Substitutions in an antibody Fv against a DUF3221 protein

The target is a DUF3221 domain-containing protein from Bacillaceae. Its site spans a set of strands, where hydrophobic side chains lie among glutamates, and neighbouring loops with charged, polar and aromatic residues.

Target sequence: MKKYLIFSFILFFLLPTGCSVKGEYDIKGTVMEVESSSILVEDEKLGLIWLSLPDGTDGRDFEKGQSVTVWTDGKVRESYPLQGTALNIEIIK

Starting Fv, heavy and light chains: VH: EVQLVQSGAEVKKPGESLKISCKGSGYTNYFVLIGWVRQMPGKGLEWMGIILLNRDQKHYSPSFQGQVTISADKSITTAYLQWSSLKASDTAMYYCARLYFGGSNTSIHWGQGTLVTVSS VL: DIVMTQTPLSSPVTLGQPASISCRSSQSLDDDNGNSSLYWLQQRPGQPPRLLIYEASNRASGVPDRFSGSGAGTDFTLKISRVEAEDVGVYYCMQNDKGYITFGGGTKVEIK

Predicted complex (target, then binder):
Amino acid sequence: MKKYLIFSFILFFLLPTGCSVKGEYDIKGTVMEVESSSILVEDEKLGLIWLSLPDGTDGRDFEKGQSVTVWTDGKVRESYPLQGTALNIEIIK
Amino acid sequence: EVQLVQSGAEVKKPGESLKISCKGSGYTNYFVLIGWVRQMPGKGLEWMGIILLNRDQKHYSPSFQGQVTISADKSITTAYLQWSSLKASDTAMYYCARLYFGGSNTSIHWGQGTLVTVSS
Amino acid sequence: DIVMTQTPLSSPVTLGQPASISCRSSQSLDDDNGNSSLYWLQQRPGQPPRLLIYEASNRASGVPDRFSGSGAGTDFTLKISRVEAEDVGVYYCMQNDKGYITFGGGTKVEIK
């Protein structure tokens, strides 16, 4: 019976989330490193990308090995590793 | 602390093969990016290429593509730089470097260098 | 390819006086967040290089505050406020923005 509470709670947060982006995620991958203002994620197609975090998000609240979905501004800097900007991040598991 | 120890100096003749090594220790991260840098006598630094130590993923600078082979043995945390046929123009100091572009913890750790002399 | 051009080639400086080194890239090194993938290295005589400045203006760990970096876009500057004997060496700018890393040609700082 506790499964219905989780479903209702998730539905409540899908409406007015505060971010402008509501569509499909841009990156799905594993957290490889964490820093205060960025996380390194390994995406199956892109490979390794450093993602700068939105204001109010501390990367040290993530853990290495977590699976995440990330919404970005769609811009990728072709450094090595790649660099991008996260607008929103959700932990999967 | 990350430390990189390179193999010793080499004196070779043109046409000989060579493989030099860069053994790392003190890695606290699964992600380890190792680059190779050439410095010809009296000249500046030249970027040769990089390798992700735990994946066989490498990227060469255009002027070094096809000129050298970068490889790794992940089981012993070692990166390699290899020539199949040395030229006199390969005479140089070669550095390896561990690169970490992690914001305020950005760091580069360098090996001591390997002097390669190619002369007849 | 991004070409990195350093000036001057050589900077003889009186001990205790400032030094200024310029680096120009053939393309902008900035992202939309105002960050620049521009780095400064020091190579003392007979030694491997050492990271001084990351992302144009941030001192790496253990680097004295007499070193400062500035600039954006295509124009970057490294300053040494008061040159000490240990600052003798060659300084390189380095970029990591466009597919692969490239170096500037180097600037030799020496005591005159």
């Amino acid at each position: 019976m506790k499964k219905y509470l989780i479903f209702s709670f998730i539905l409540f947060f899908l409406l007015p989330t505060g971010c402008s982006v509501k569509g499909e995620y841009d990156i799905k991958g594993t957290v490889m490193e964490v820093e205060s203002s960025s996380i390194l994620v390994e995406d199956e197609k892109l490979g390794l990308i450093w993602l700068s975090l939105p204001d109010g998000t501390d990367g040290r609240d993530f853990e290495k090995g977590q699976s995440v979905t990330v919404w970005t501004d769609g811009k990728v800097r072709e450094s090595y590793p790649l660099q991008g900007t996260a607008l929103n991040i959700e932990i999967i598991k | 602390e990350v430390q990189l120890v390179q193999s010793g100096a080499e004196v070779k003749k043109p046409g000989e093969s060579l493989k030099i090594s860069c053994k790392g220790s003190g890695y606290t991260n699964y992600f380890v990016l190792i680059g190779w840098v050439r410095q010809m006598p009296g000249k500046g630094l030249e970027w040769m290429g990089i390798i992700l130590l735990n994946r066989d993923q490498k990227h060469y600078s255009p002027s070094f593509q096809g000129q050298v082979t970068i490889s790794a043995d992940k089981s012993i945390t070692t990166a390699y730089l290899q020539w199949s046929s040395l030229k006199a123009s390969d005479t140089a100091m070669y550095y390896c470097a561990r690169l970490y572009f992690g914001g305020s913890n950005t760091s580069i750790h360098w090996g001591q260098g390997t002097l390669v002399t190619v002369s007849s | 390819d991004i070409v990195m051009t350093q000036t001057p080639l050589s900077s003889p400086v009186t001990l205790g006086q400032p030094a200024s080194i310029s680096c120009r890239s053939s393309q902008s090194l900035d992202d939309d967040n105002g960050n620049s993938s521009l780095y400064w290295l020091q190579q003392r005589p007979g030694q491997p290089p050492r990271l001084l400045i990351y992302e144009a203006s941030n001192r790496a760990s253990g680097v004295p505050d007499r070193f400062s970096g500035s600039g954006a876009g295509t124009d970057f500057t490294l300053k040494i406020s008061r040159v000490e004997a240990e600052d003798v060496g060659v300084y390189y700018c380095m970029q990591n923005d466009k597919g692969y890393i490239t170096f500037g040609g180097g600037t030799k700082v020496e005591i005159k």

Nothing here was measured experimentally; the structures and binding effects are all computational predictions. Residues are numbered sequentially along each chain, without an antibody numbering scheme. Antibody residues are marked heavy or light, and all others belong to the target. Each variant is built on the running best, initially the starting Fv.

The first variant is heavy Y100L + light D97Y. Heavy Tyr100, in CDR-H3, lies against Glu33, Glu35 and Trp50 and hydrogen-bonds to Glu35, while light Asp97, in CDR-L3, forms a salt bridge with Arg77. Predicted binding deteriorates versus the running best, and no reliable pose emerges. Leucine has neither the ring nor the hydroxyl of tyrosine, which may matter, but this pair alone cannot say which substitution is responsible.

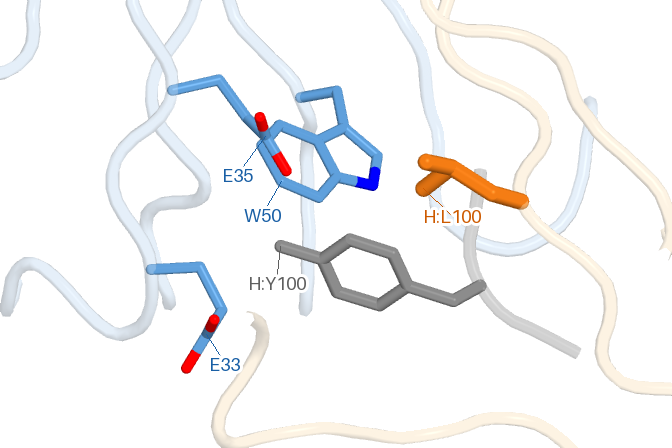
Heavy Y100L with target Glu33, Glu35 and Trp50, the old side chain in gray, the new in orange and target residues in blue. In every panel, a dashed line is a polar contact in that particular model; some don't hold up in repeat predictions, and the text doesn't count them.

In heavy G103P + light D97Y, the same light substitution accompanies a change at a CDR-H3 glycine with no steady target contact. Introduce the pair and what you get is a predicted improvement in binding, so both are carried forward. Heavy Pro103 settles against Glu35, Ser38 and Trp50, whereas light Tyr97 gives up the salt bridge and only grazes Glu78. Elsewhere, heavy Tyr30 gains Gly65 and heavy Asn29 lets go of Glu33. Proline plausibly adds packing and stiffens the loop, although its contribution is not isolated.

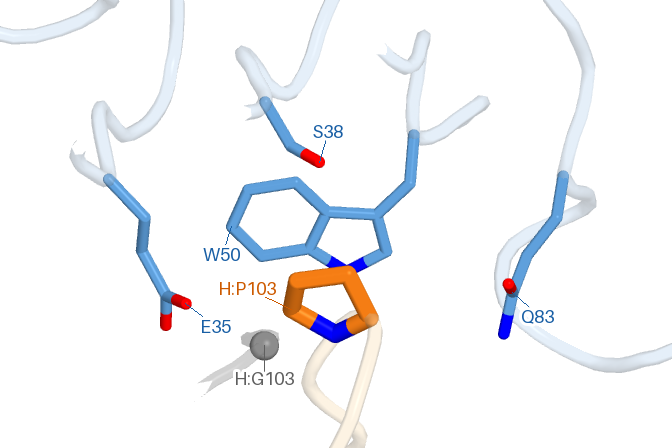
Heavy G103P with target Glu35, Ser38, Trp50 and Gln83.

Heavy F101P replaces a CDR-H3 residue that rests on Tyr80 and hydrogen-bonds to Trp50 through its backbone. The variant's computed binding underperforms the running best by a wide margin, and the complex cannot be placed with confidence. Proline removes the aromatic ring and the backbone NH and restricts the main chain, so it could disturb both interactions.

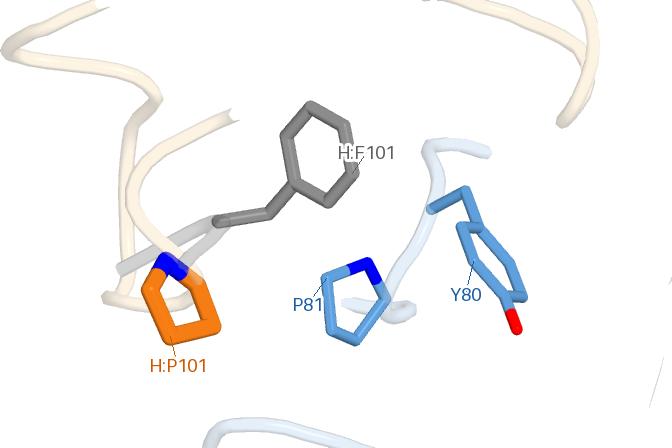
Heavy F101P beside target Tyr80 and Pro81.

Heavy P103D puts aspartate where proline meets Glu35, Ser38 and Trp50. This variant is predicted to bind the target far worse than the running best. There is no dependable pose to inspect, but a carboxylate near Glu35 would probably be repelled, and the loop would lose the restraint of proline.

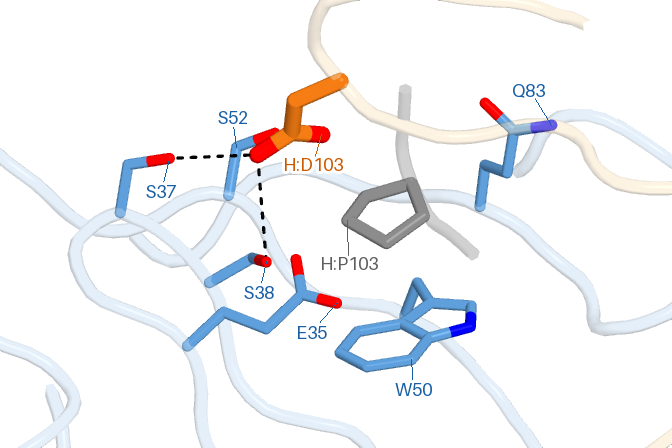
Heavy P103D with target residues including Glu35, Ser38 and Trp50.

Heavy F101V + light Y97R changes the phenylalanine on Tyr80 and the tyrosine that brushes Glu78. With both substitutions, affinity is expected to decrease sharply from the running best. The model finds no convincing arrangement. Short, branched valine may cover Tyr80 poorly, though the new arginine could also contribute.

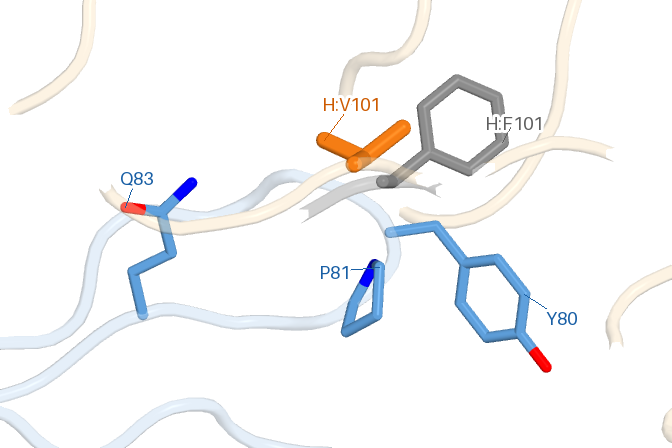
Heavy F101V near target Tyr80, Pro81 and Gln83.

Next is heavy Y30Q + heavy G102Q. Heavy Tyr30, in CDR-H1, lies across Met32, Lys64 and Gly65, and heavy Gly102, in CDR-H3, just reaches Trp50 and Gln83. Modelled binding deteriorates versus the running best. Heavy Gln30 makes only a backbone hydrogen bond to Glu33, while heavy Gln102 contacts Glu35 and Trp50 and hydrogen-bonds to Ser38. Meanwhile heavy Phe101 loses its bond to Trp50 and heavy Pro103 its contact with Glu35. The new polar interactions apparently do not repay what is displaced.

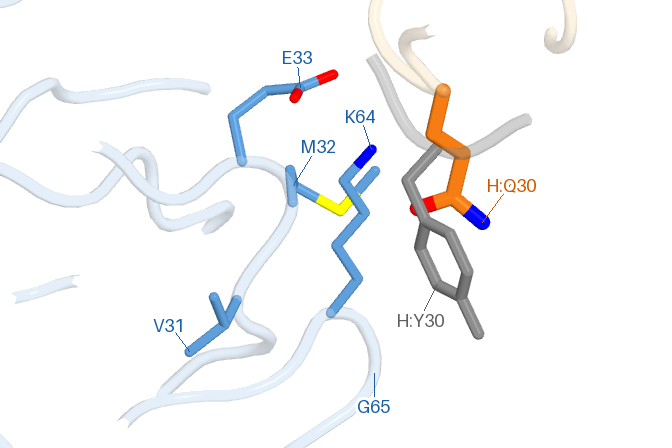
Heavy Y30Q with target Met32, Glu33, Lys64 and Gly65.

Light N96S shortens a CDR-L3 asparagine that leans on Tyr80 and hydrogen-bonds to its backbone. Introduce it and the computed result is an improvement in binding, making this the running best. Light Ser96 hardly contacts Tyr80, but in CDR-L1 light Asp31 now meets Ser79, and light Asp32 lies against Glu78 and bonds to its backbone. The smaller side chain may let the light chain sit more favorably along this target loop.

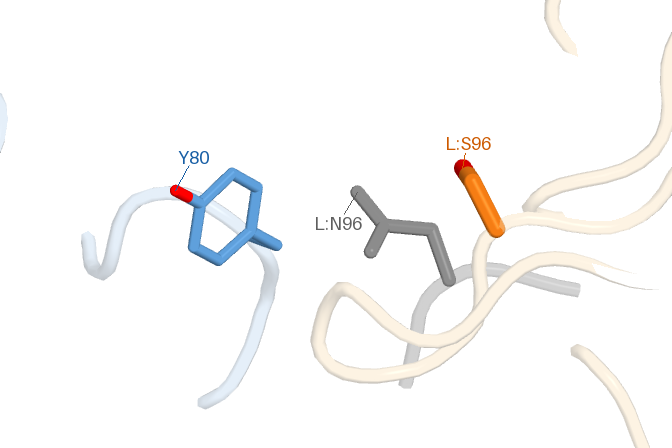
Light N96S beside target Tyr80.

Heavy L52D alters a CDR-H2 leucine in marginal contact with Glu42 and Leu48. The variant's predicted binding falls far short of the running best, with no trustworthy pose. Even a lightly engaged position can be sensitive to charge, and here aspartate would probably face an acid on one side and a hydrophobic group on the other.

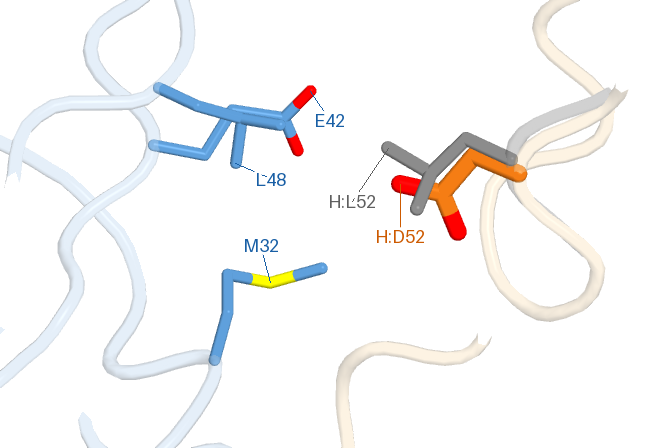
Heavy L52D laid onto the earlier design's pose, with target Met32, Glu42 and Leu48.

Heavy F31W enlarges the CDR-H1 ring that sits on Met32, Glu33, Leu40 and Leu48. In the model, this variant binds much worse than the running best. Tryptophan keeps the two leucines and reaches Pro81 but leaves Met32 and Glu33. Heavy Tyr100 also loses Glu33, and CDR-L1 loses contacts with Arg77 and Ser79. The fused ring seems too bulky to seat without disturbing the rest of the interface.

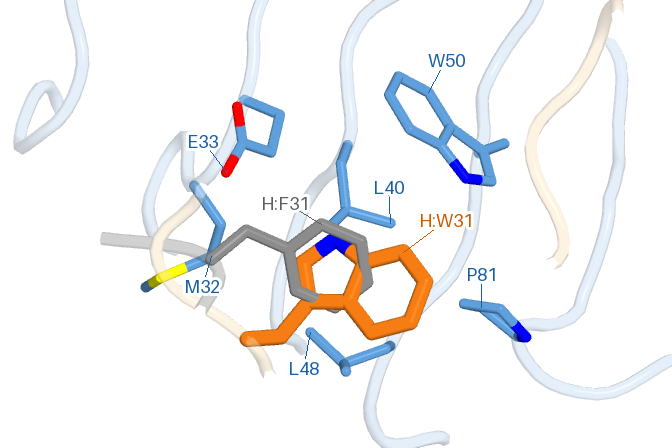
Heavy F31W among target Met32, Glu33, Leu40, Leu48 and Pro81.

Heavy R55H replaces a CDR-H2 arginine that hydrogen-bonds to Thr30, lies along Met32 and forms a salt bridge with Glu42. With histidine there, affinity is expected to stay about where it is, and the running best keeps arginine. Heavy His55 touches Glu42 and hydrogen-bonds to it, which suggests that a well-placed polar partner can stand in for the salt bridge.

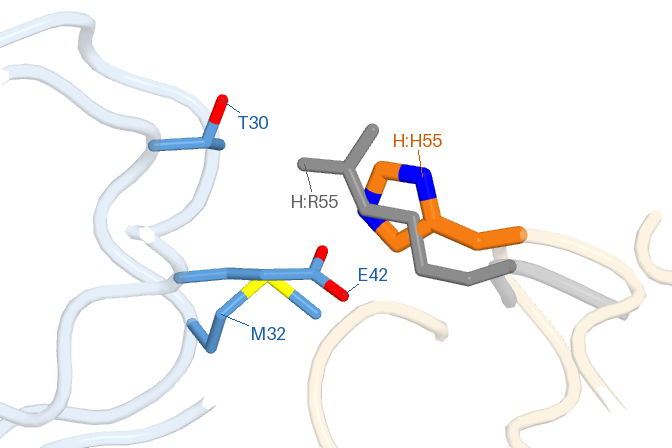
Heavy R55H with target Thr30, Met32 and Glu42.

Heavy R55Y puts tyrosine in place of that same arginine, beside Thr30, Met32 and Glu42. Computed binding deteriorates severely versus the running best, and the pose becomes uncertain. Tyrosine can donate a hydrogen bond too, so the difficulty may be geometric: its ring is larger than that of histidine and cannot flex as arginine does.

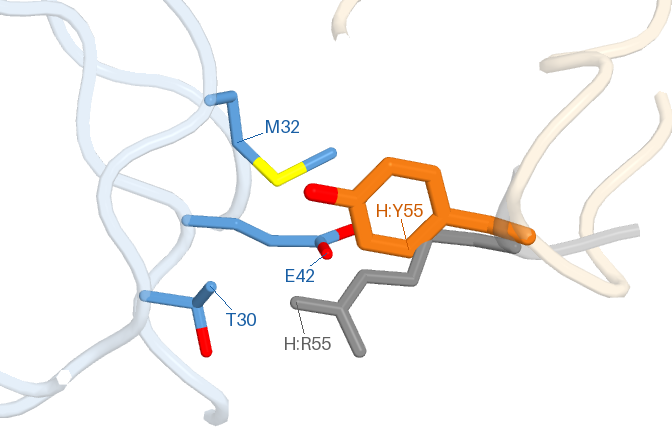
Heavy R55Y laid onto the earlier design's pose, with target Thr30, Met32 and Glu42.

Heavy Y30T + light D32P changes the first CDR of each chain. Heavy Tyr30 covers Met32, Lys64 and Gly65, while light Asp32 contacts Arg77 and Glu78 and bonds to the Glu78 backbone through both its main chain and its side chain. Introduce the pair and you get a steep decline in predicted binding, with no well-defined complex. Threonine offers less surface than tyrosine, and proline has neither an NH nor a carboxylate, so either could be at fault.

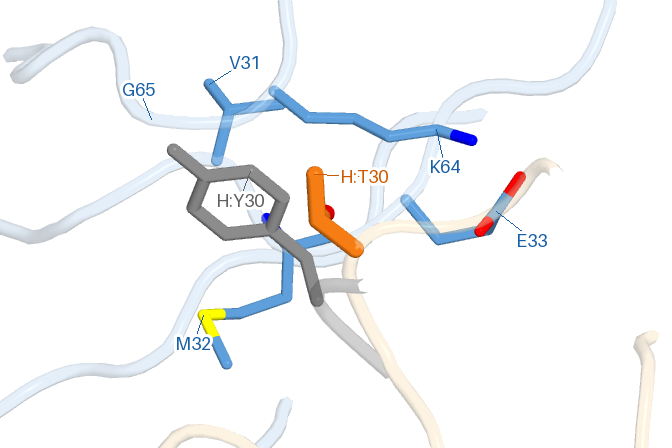
Heavy Y30T laid onto the earlier design's pose, near target Met32, Lys64 and Gly65.

Heavy F31Y + heavy L52D adds a hydroxyl to the ring on Met32, Glu33, Leu40 and Leu48, and a charge where leucine skims Glu42 and Leu48. The variant's modelled binding greatly underperforms the running best. The pose shifts, with heavy Tyr31 on Leu40, Leu48 and Pro81, heavy Asp52 hydrogen-bonded to Tyr80, and heavy Arg55 no longer packed against Glu42. Given its effect alone, the aspartate is the likelier cause.

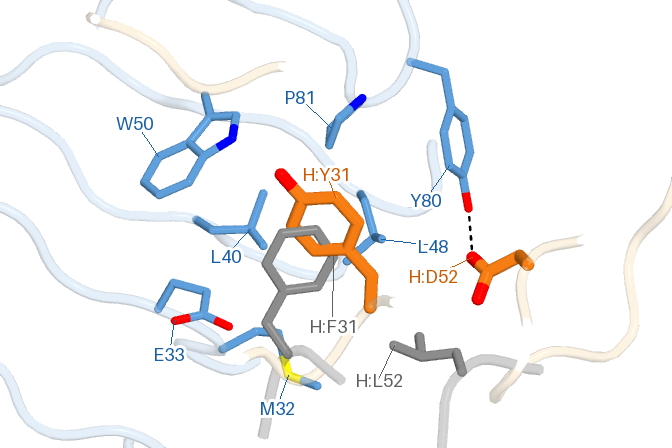
Heavy F31Y + heavy L52D with target residues including Leu40, Leu48, Tyr80 and Pro81.

Light D31S + light D32T removes two CDR-L1 carboxylates, the first resting on Ser79 and the second engaging Arg77 and Glu78. This variant is predicted to bind worse than the running best. Light Ser31 moves to Arg77, light Thr32 bonds to the backbone of Val76 instead of Glu78, and heavy Phe31 loses Met32 and Glu33. The altered grip on the loop may be felt across the interface, though the two substitutions are not separated here.

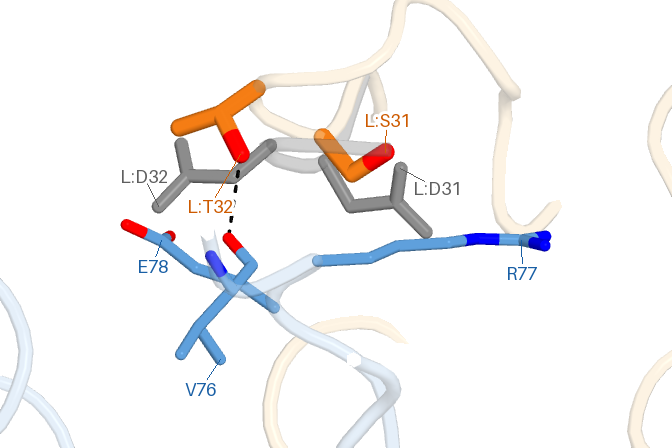
Light D31S + light D32T with target Val76, Arg77 and Glu78, the old binder laid onto the new pose.

Heavy F31Y now comes alone, at the phenylalanine lying on Met32, Glu33, Leu40 and Leu48. With this substitution, affinity is expected to increase, and the variant becomes the running best. Tyrosine touches the same residues, so the contacts do not explain the gain. The result does support blaming heavy Asp52 for the earlier pair.

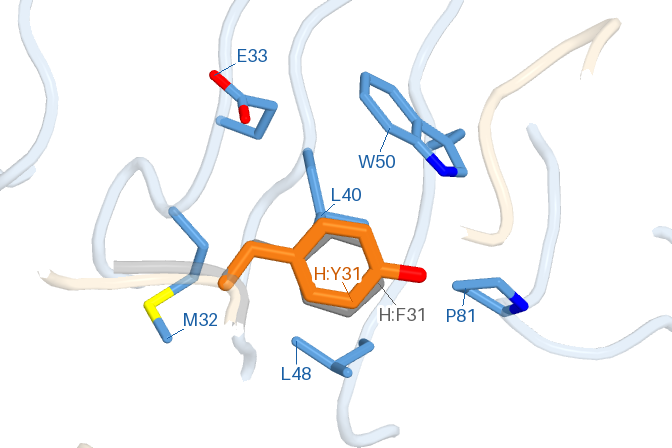
Heavy F31Y among target Met32, Glu33, Leu40 and Leu48.

Heavy L33T swaps a CDR-H1 leucine that presses on Tyr80 for a smaller, more polar residue. Predicted binding deteriorates markedly versus the running best. Threonine scarcely reaches Tyr80 and the pose shifts, so that heavy Thr28 loses its hydrogen bond to Lys64 and heavy Tyr30 leaves Lys64 and Gly65. The leucine probably helps fix the orientation of the whole Fv.

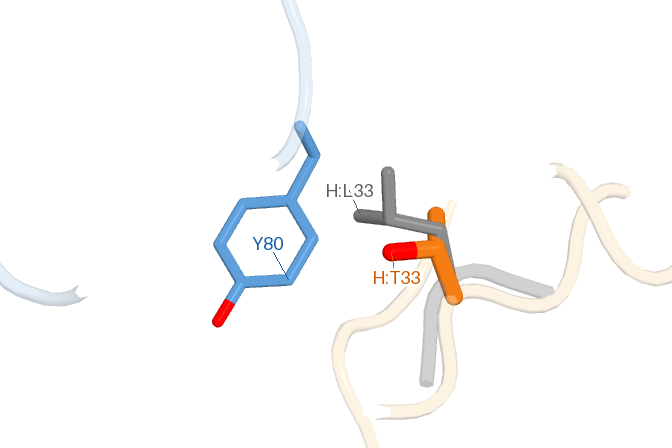
Heavy L33T beside target Tyr80, the old binder laid onto the new pose.

Light D31T replaces the CDR-L1 aspartate that rests on Ser79. Introduce it and there is essentially no shift in computed binding, so aspartate stays. Threonine keeps the Ser79 contact, although light Asn33 loses hydrogen bonds to Arg77 and Ser79. A negative charge appears unnecessary at light position 31.

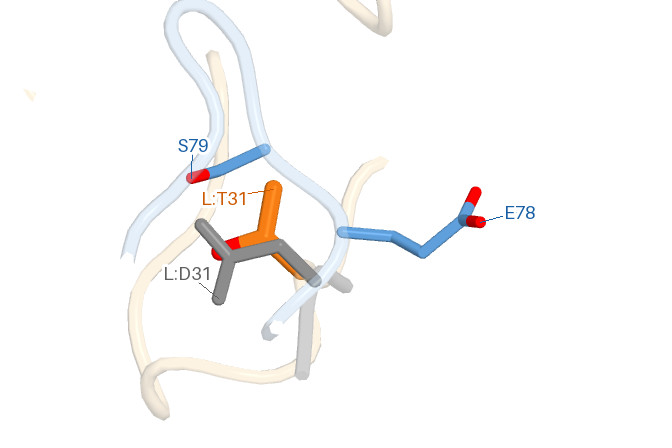
Light D31T with target Glu78 and Ser79.

The best design overall carries heavy F31Y + heavy G103P + light N96S + light D97Y. It is predicted to bind far better than the starting Fv, with moderate confidence in the modelled interface.

Final sequences: VH: EVQLVQSGAEVKKPGESLKISCKGSGYTNYYVLIGWVRQMPGKGLEWMGIILLNRDQKHYSPSFQGQVTISADKSITTAYLQWSSLKASDTAMYYCARLYFGPSNTSIHWGQGTLVTVSS VL: DIVMTQTPLSSPVTLGQPASISCRSSQSLDDDNGNSSLYWLQQRPGQPPRLLIYEASNRASGVPDRFSGSGAGTDFTLKISRVEAEDVGVYYCMQSYKGYITFGGGTKVEIK

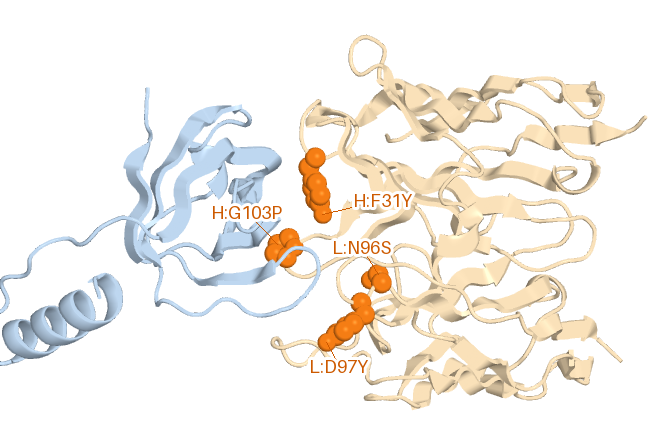
The whole final complex, with the target pale blue, the binder pale orange and side chains that differ from the start as orange spheres.

Over the target's strands, the predictions favor rings supplied by the heavy chain. Heavy position 31 wants a single aromatic ring on Met32, Glu33, Leu40 and Leu48, with tyrosine ahead of phenylalanine and tryptophan far behind. Proline suits heavy position 103 against Trp50. Heavy Tyr30 and heavy Tyr100 look worth keeping, though they were replaced only in pairs. Opposite Glu42, heavy position 55 accepts arginine or histidine.

Along the loop from Arg77 to Tyr80, the predictions favor hydrophobic cover for Tyr80 from heavy Leu33 and heavy Phe101, a small serine at light position 96, and polar CDR-L1 contacts, probably including light Asp32 on the Glu78 backbone. Light position 31 takes aspartate or threonine, and the salt bridge from light position 97 seems dispensable. The predictions argue against aspartate at heavy positions 52 and 103, both near target glutamates, and against tyrosine at heavy 55, proline at heavy 101 and threonine at heavy 33.